Redesigning a minibinder against Hsp90

The target is the molecular chaperone Hsp90 from Bacillota, possibly a single domain of it.

Target sequence: MNKEILNEVVEFTHELLKTPTCCQELKDVANEWLNAIGSENEKVMTEKYVAELKEDIMPIENLIAFADSKAGQDYFGEKTAKDIVVHSKEIQAQGAQYCDCPACAIVEKILKKCGEIK

Starting binder sequence: PSLKELRNIRQFIYYFIDILERLIKQGSKSEAEYYKEKLKILEKILKEIEEEEREYRERRRKQ

Predicted structure:
Amino acid sequence: MNKEILNEVVEFTHELLKTPTCCQELKDVANEWLNAIGSENEKVMTEKYVAELKEDIMPIENLIAFADSKAGQDYFGEKTAKDIVVHSKEIQAQGAQYCDCPACAIVEKILKKCGEIK
Amino acid sequence: PSLKELRNIRQFIYYFIDILERLIKQGSKSEAEYYKEKLKILEKILKEIEEEEREYRERRRKQ
């Protein structure tokens, strides 16, 4: 990873850590990665960080399928689940590949900068 | 449910919460109150799932 890409990913990672929807596992790995920059462990921790980011990003079609499912309706209620499906299909029609929540939006930017998606 | 399934459900809940917060800001007062009630339910479910995830991780580490 070159220094310009690294600096951008560091900036996005600080934004990610401020996001309330970022799960604790991702925050822990992101902090480990930040602490590993410039050390012998940088490469290993970068691989771990990328793997965690890929685990956490949500493809929009998976979200729609869950919100349309019986499990989704049981968790959220039929009306709320249907409203979410409508919203999610609107952003999908506009070209979104992943959930557009604050955390997923940042994760998508990071993975694109790393060349790991698209 | 496995740890991966719990994490997926938690991520769905976070996304749903984000959407409901947007709907609250854009909706009428009565729509906002309806969505706020749903948010309270989702936040309770989220806490339960996060506790199950923590217990699952603790159990694996002690193996």
């Amino acid at each position: 990873m070159n220094k310009e890409i690294l600096n951008e990913v560091v900036e996005f990672t600080h934004e990610l850590l401020k996001t309330p929807t970022c799960c604790q596992e991702l925050k822990d790995v992101a902090n480990e990665w930040l602490n590993a920059i410039g050390s012998e462990n940088e490469k290993v921790m970068t691989e771990k960080y990328v793997a965690e980011l890929k685990e956490d990003i949500m493809p929009i079609e998976n979200l729609i399928a869950f919100a349309d499912s019986k499990a989704g309706q049981d968790y959220f209620g039929e009306k709320t689940a249907k409203d979410i499906v409508v919203h999610s299909k609107e952003i999908q029609a506009q070209g979104a590949q992943y959930c557009d929540c604050p955390a997923c939006a940042i994760v998508e930017k990071i993975l694109k900068k790393c060349g790991e998606i698209k | 449910p496995s740890l991966k399934e719990l994490r997926n459900i938690r991520q769905f809940i976070y996304y749903f919460i984000d959407i409901l917060e947007r709907l609250i800001k854009q909706g009428s007062k009565s729509e906002a109150e309806y969505y706020k009630e749903k948010l309270k339910i989702l936040e309770k479910i989220l806490k339960e799932i996060e506790e199950e995830e923590r217990e699952y991780r603790e159990r694996r580490r002690k193996q």

All structures and binding effects described here come from computation rather than measurement.

The first design puts methionine in place of Phe16, on the binder's first helix, and valine in place of Tyr34, on its second. The parent, here the starting binder, has no reliable placement on the target, so neither aromatic ring has known partners. The design ranks lower. It too lacks a dependable pose, leaving no contacts to explain the drop.

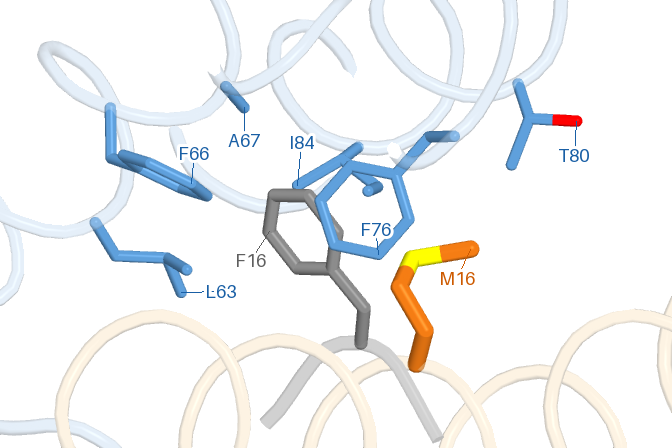
Methionine replaces binder Phe16 near target Leu63, Phe66 and Phe76, with the old side chain gray, the new one orange and target residues blue. Dashes in these pictures mark polar contacts in a single prediction; the text goes by what most predictions agree on, which may be fewer bonds.

Still working from the starting binder, the next design has alanine in place of Gln11 and tyrosine in place of Phe16, both on the first helix. Predicted binding is weaker. One swap trims a polar side chain and the other adds a hydroxyl, but without a settled pose neither can be blamed.

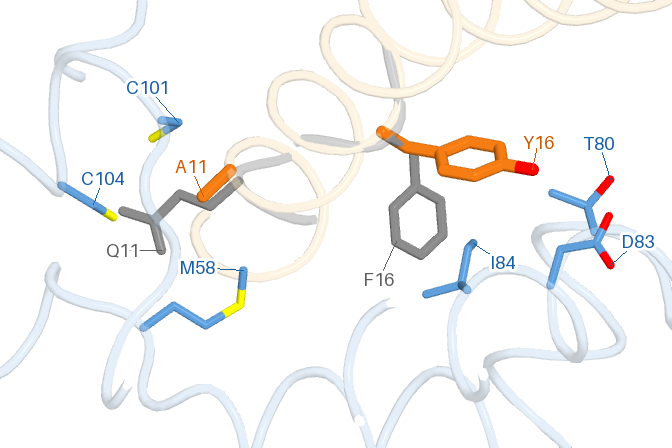
Binder swaps Ala11 and Tyr16 appear with target Met58, Thr80 and Ile84, the old binder laid onto the new pose.

Leucine in place of Phe16 comes next, with histidine in place of Arg57 on the second helix. This is a poorer predicted binder. Leucine keeps position 16 hydrophobic while giving up the ring, though the model cannot say what it faces.

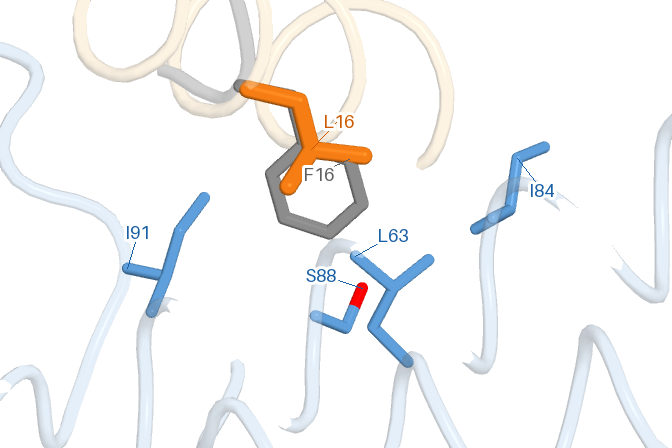
Leucine replaces binder Phe16 near target Leu63, Ile84 and Ile91, with the old binder overlaid on the new pose.

Leucine in place of Phe16 is then paired with phenylalanine in place of Gln11. The modelled interaction gets weaker, and the placement stays uncertain. Every design so far has altered Phe16 and lost ground, which hints that the residue is useful, although a second swap always accompanies it.

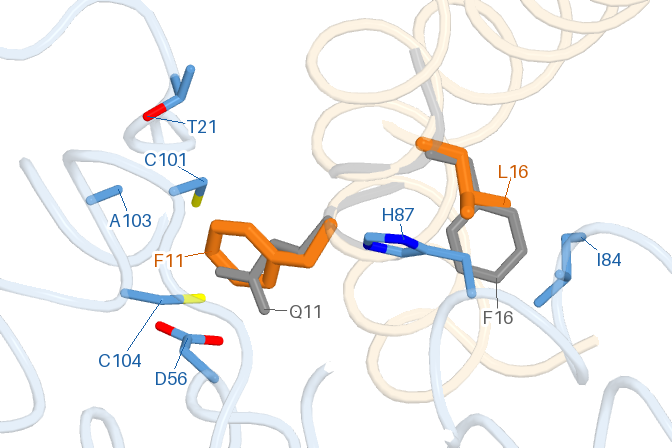
Binder swaps Phe11 and Leu16 are shown with target Asp56, Ile84 and Cys104, the old binder superposed on the new pose.

Another design removes a tyrosine from each helix, with asparagine in place of Tyr15 and isoleucine in place of Tyr34. It ranks about level with the parent. Since neither has a trustworthy pose, the tie says little about what these rings could offer a well-seated binder.

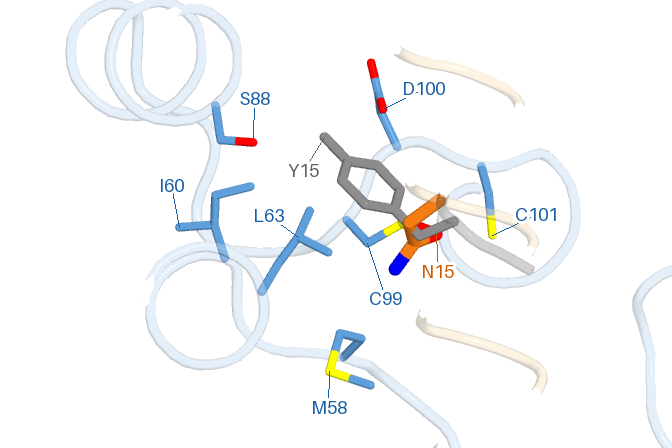
Asparagine replaces binder Tyr15 beside target Met58, Leu63 and Cys99.

Phenylalanine in place of Tyr15 removes a hydroxyl, and valine in place of Ile49 shortens a side chain on the second helix. Predicted binding is essentially unchanged, and the binder still has no clear seat.

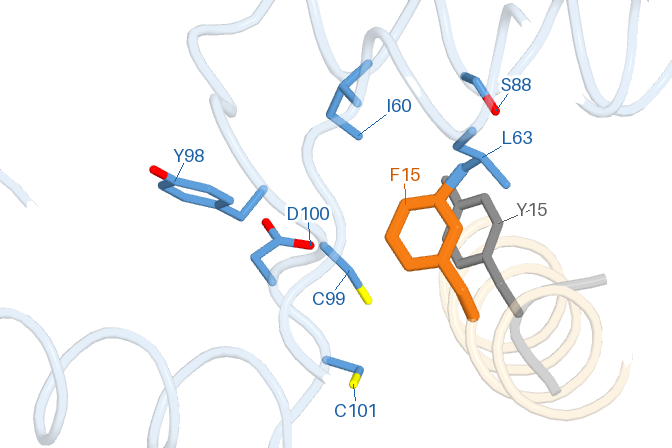
Phenylalanine replaces binder Tyr15 among target Leu63, Tyr98 and Cys101.

On the first helix, asparagine in place of Phe12 is combined with glutamate in place of Arg22. The pair is predicted to diminish binding. Losing a hydrophobic ring or reversing a charge could each be responsible, and no reliable contacts distinguish them.

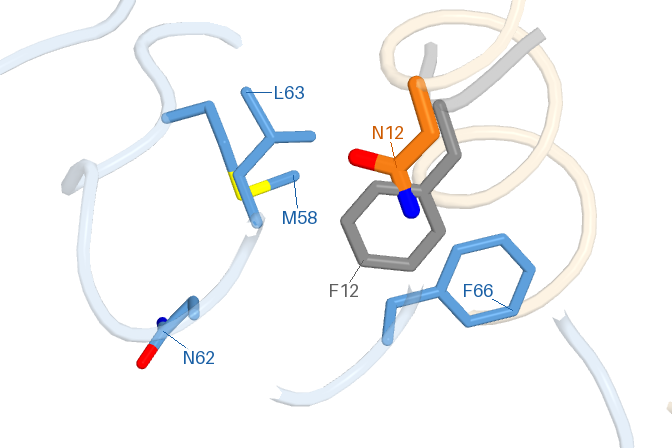
Asparagine replaces binder Phe12 near target Met58, Leu63 and Phe66.

With histidine in place of Gln11 and glutamate in place of Tyr34, the design ranks much the same as the parent. Its position on the target remains unresolved, and the starting binder is kept.

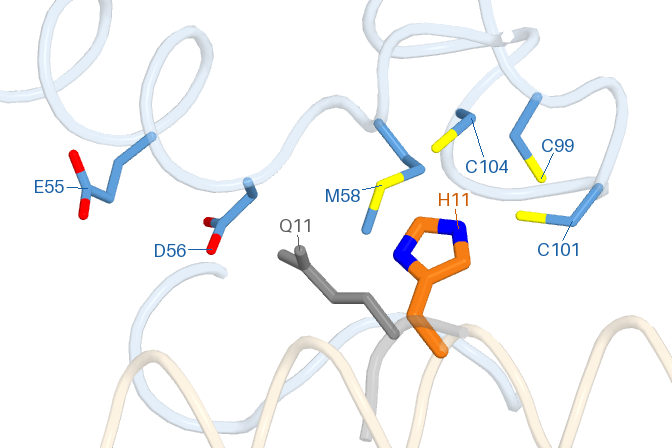
Histidine replaces binder Gln11 near target Asp56, Met58 and Cys99.

Now tyrosine in place of Asp18 and valine in place of Glu53 take an acid from each helix, neither with established partners. The result is a better predicted binder, and it has a credible pose. Tyr18 rests against the target's Asp100, Cys101 and Pro102, while Val53 only grazes target Glu25. A ring can cover proline and cysteine in a way aspartate cannot, and both swaps may relieve repulsion from nearby target acids, so the credit cannot be divided. This design becomes the parent.

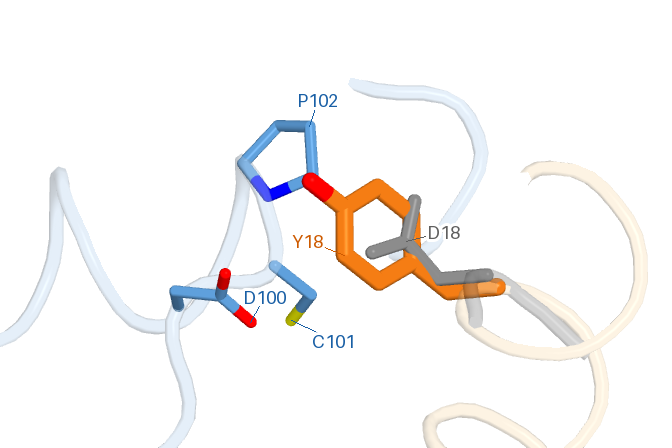
Tyrosine replaces binder Asp18 beside target Asp100, Cys101 and Pro102.

The new parent receives phenylalanine in place of Gln11 and lysine in place of Arg57. Gln11 hydrogen-bonds to the backbone of target Asp56, and Arg57 lies against target Glu25 while forming a salt bridge with Asp28. The modelled interaction holds about steady. Phe11 nestles among target Met58, Cys99, Cys101 and Cys104, and Lys57 makes its salt bridge with Glu25. The new hydrophobic contact may be offset by the lost hydrogen bond or by the lysine. Neither swap is kept.

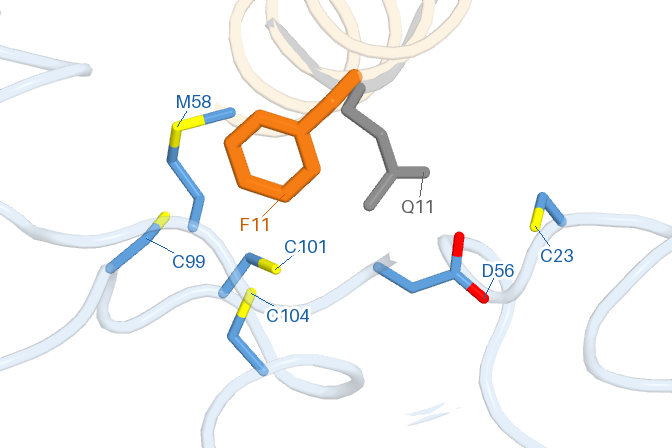
Phenylalanine replaces binder Gln11 among target Asp56, Met58, Cys99 and Cys104.

The following design has tyrosine in place of Leu23, which just brushes target Asp83, and glutamate in place of Tyr34, which leans on target Lys79. Its rank hardly moves. Tyr23 makes fuller contact with Asp83, whereas Glu34 finds no lasting partner despite its charge being opposite to the lysine's. Either the changes cancel or these contacts matter little.

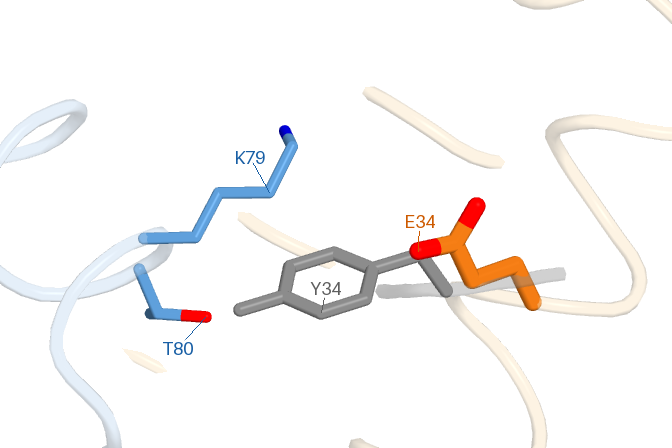
Glutamate replaces binder Tyr34 near target Lys79 and Thr80.

Histidine in place of Tyr18 changes the ring covering target Asp100, Cys101 and Pro102, and isoleucine in place of Val53 enlarges the residue skimming target Glu25. Predicted binding stays about the same. His18 keeps Asp100 and Cys101 but loses the proline, and Ile53 remains marginal. A smaller ring seems adequate here, so the earlier gain may not depend on tyrosine specifically. The parent is unchanged.

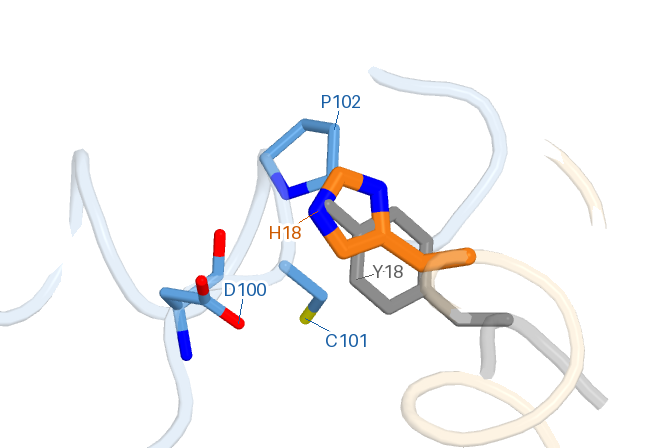
Histidine replaces binder Tyr18 next to target Asp100, Cys101 and Pro102.

Phenylalanine in place of Gln11 returns, this time with methionine in place of Glu21. The glutamine bonds to the backbone of target Asp56, and the glutamate has no persistent contact. Predicted binding is far stronger. Phe11 settles against target Met58, Cys99 and Cys104, sulfur-bearing side chains that suit an aromatic ring. The pose shifts as well: binder Arg7 gains a salt bridge to target Glu25, binder Phe12 a backbone hydrogen bond to target Tyr75, and binder Tyr14 a contact with target Cys22.

Met21 makes no steady contact, yet Phe11 brought no gain when paired with Lys57. Removing another acid may help against this acidic target, or the lysine may have masked the ring's benefit. Both swaps carry forward into the new parent.

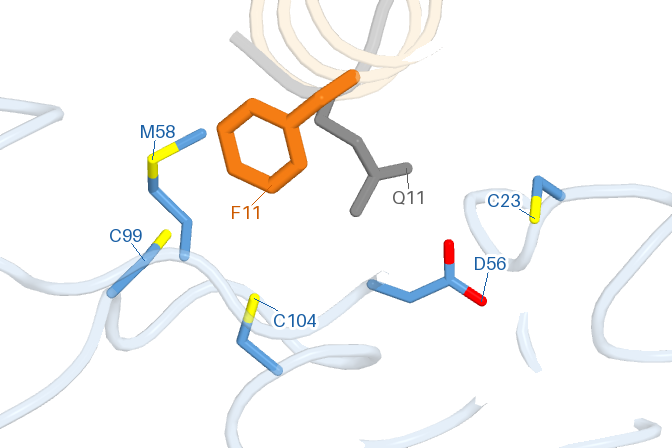
Phenylalanine replaces binder Gln11 near target Cys23, Met58, Cys99 and Cys104.

Next come asparagine in place of Phe12 and tyrosine in place of Phe16. The Phe12 ring sits against target Met58, Leu63 and Phe66, and Phe16 against target Tyr75 and Phe76. The modelled interaction gets weaker. Asn12 touches Phe66 and Tyr75 and retains the backbone bond, but loses Met58 and Leu63, while Tyr16 keeps its predecessor's partners. A small polar side chain probably covers the hydrophobic patch at position 12 poorly.

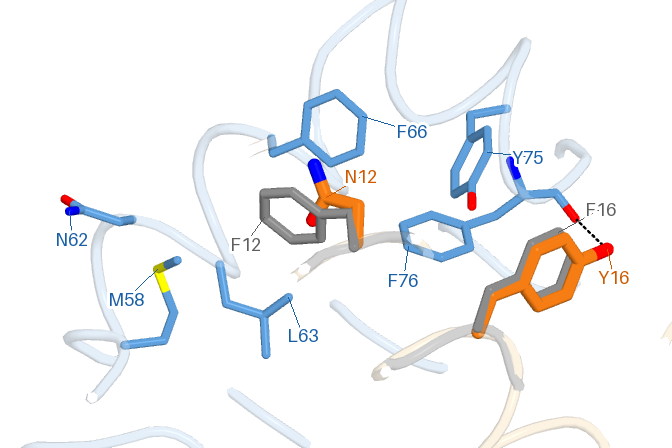
Binder swaps Asn12 and Tyr16 are shown with target Met58, Leu63, Phe66, Tyr75 and Phe76.

Tyrosine in place of Phe16, the ring beside target Tyr75 and Phe76, is now joined by alanine in place of Gly27, a loop residue with no regular target contact. The design ranks alongside the parent and is not adopted. Tyr16 keeps both neighbors and adds a hydrogen bond to the Phe76 backbone, while Ala27 stays uninvolved. This tolerance points to Asn12 as the likelier cause of the previous loss.

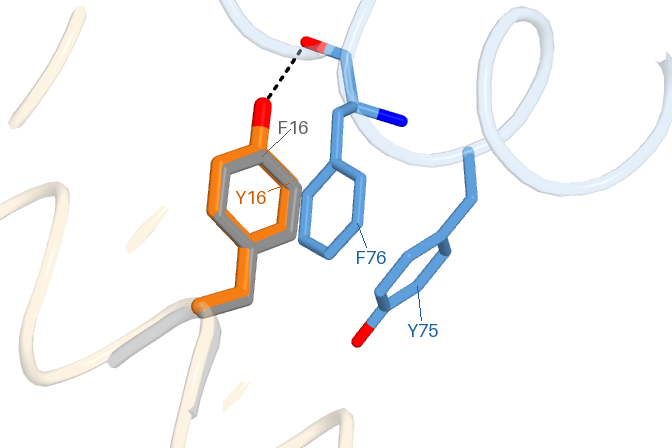
Tyrosine replaces binder Phe16 against target Tyr75 and Phe76.

Glutamine in place of Arg7 is tried with isoleucine in place of Tyr15. The arginine forms salt bridges with target Glu25, Glu52, Glu55 and Asp56, and the tyrosine contacts target Leu63, Phe76, Ile84, Cys99 and Cys101. This is a much poorer predicted binder. Gln7 merely grazes Glu25, Ile15 picks up Met58 but loses Phe76 and Ile84, and the pose moves. A neutral amide cannot balance clustered acids, and isoleucine lacks tyrosine's reach, so either swap or both could account for the fall.

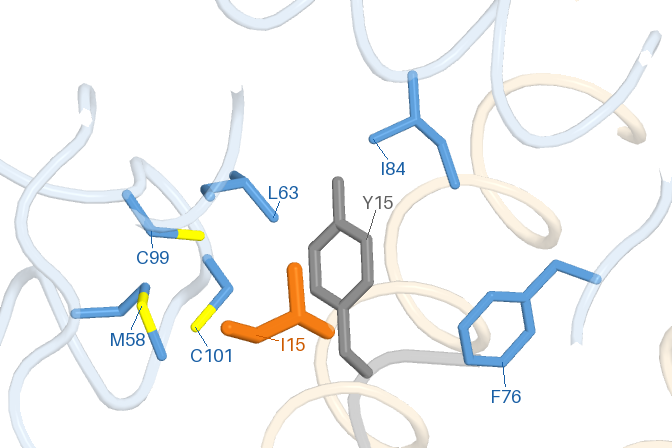
Isoleucine replaces binder Tyr15 among target Leu63, Phe76, Ile84 and Cys99.

Arginine in place of Phe11 changes the residue against target Met58, Cys99 and Cys104, while phenylalanine in place of Leu42, on the second helix, enlarges one that scarcely reaches target Tyr75. The design ranks far lower. Arg11 hydrogen-bonds to the backbone of target Asp56, and Phe42 meets target Phe76. The binder shifts, losing the contacts that Arg7, Phe12 and Tyr14 gained when Phe11 arrived. A charged side chain seems a poor match for the methionine and cysteines.

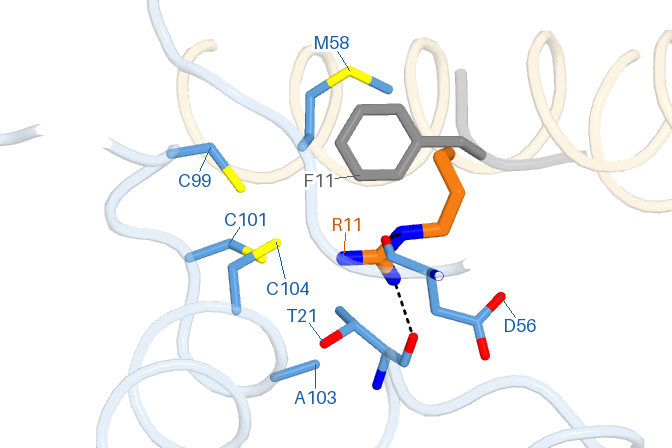
Arginine replaces binder Phe11 near target Asp56, Met58, Cys99 and Cys104.

Arginine in place of Phe11 is also combined with glutamine in place of Glu50, a second-helix residue that touches target Gln24 and hydrogen-bonds to its backbone. Predicted binding is much weaker. Arg11 contacts target Met58, bonds to the backbone of Glu55 and Asp56, and forms a salt bridge with Asp56, but the cysteine contacts are gone. Gln50 lets go of the target, and the pose shifts again. As both large losses share Arg11, its polar bonds probably cannot substitute for the ring's fit.

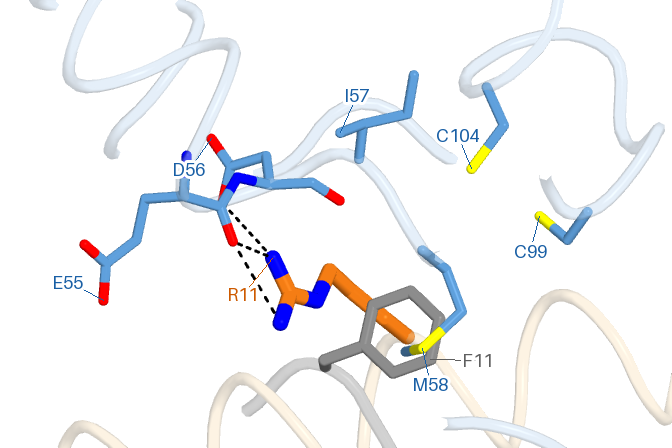
Arginine replaces binder Phe11 beside target Glu55, Asp56, Met58 and Cys99.

Tyrosine in place of Phe12 adds a hydroxyl to the ring facing target Met58, Leu63 and Phe66, and tyrosine in place of Glu50 changes the partner of target Gln24. Together they are predicted to diminish binding. Tyr12 gains a hydrogen bond to the backbone of target Asn62 but loses Leu63, as Asn12 did. Tyr50 still touches Gln24, without the hydrogen bond. Position 12 may prefer a wholly nonpolar ring, though the lost bond at position 50 could also contribute.

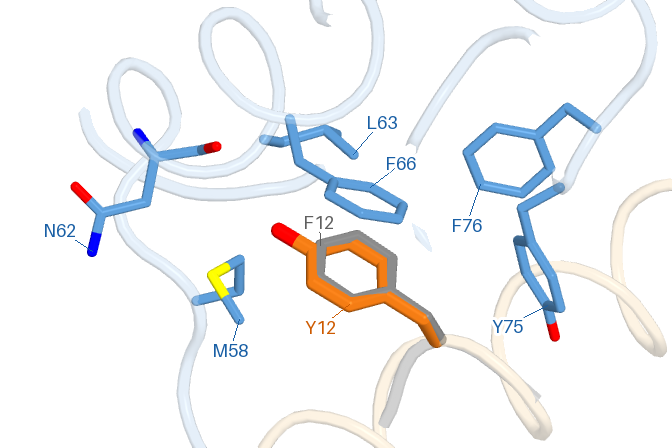
Tyrosine replaces binder Phe12 near target Met58, Asn62, Leu63 and Phe66.

The best design overall carries Phe11, Tyr18, Met21 and Val53. It ranks far higher than the starting binder and has a confidently predicted interface.

Final binder sequence: PSLKELRNIRFFIYYFIYILMRLIKQGSKSEAEYYKEKLKILEKILKEIEEEVREYRERRRKQ

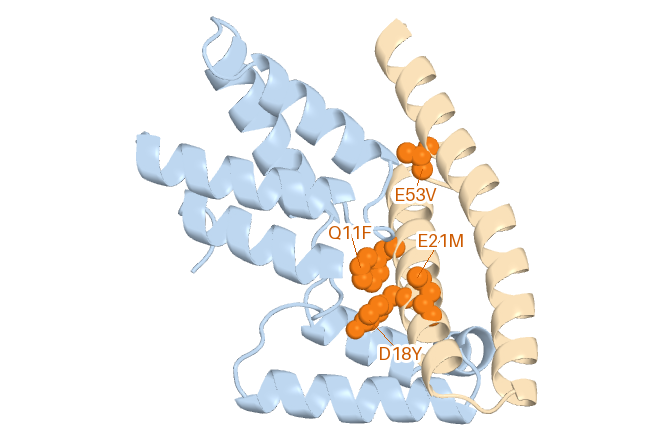
The final complex shows the target in pale blue, the binder in pale orange and side chains that differ from the start as orange spheres.

The predictions favor a first helix that presents an aromatic face to this target. Binder Phe11 fits target Met58, Cys99 and Cys104, Phe12 covers Met58, Leu63 and Phe66, and Tyr15 reaches from Leu63, Phe76 and Ile84 to Cys99 and Cys101. Binder Tyr14 lines target Thr21, Cys22 and Cys23, and Ile19 meets Ile84, though neither was varied. Position 16 accepts phenylalanine or tyrosine against target Tyr75 and Phe76, and position 18 appears to take tyrosine or histidine near target Cys101.

Beside that face, the predictions favor positive charge, with binder Arg7, Arg10 and Arg57 meeting the acidic patch formed by target Glu25, Glu52, Glu55 and Asp56. They also favor keeping binder Glu50 bonded to target Gln24, and uncharged residues at binder positions 18, 21 and 53. The changes to avoid, each seen only alongside another swap, are arginine at 11, a polar group at 12, and neutralizing Arg7 while shrinking Tyr15.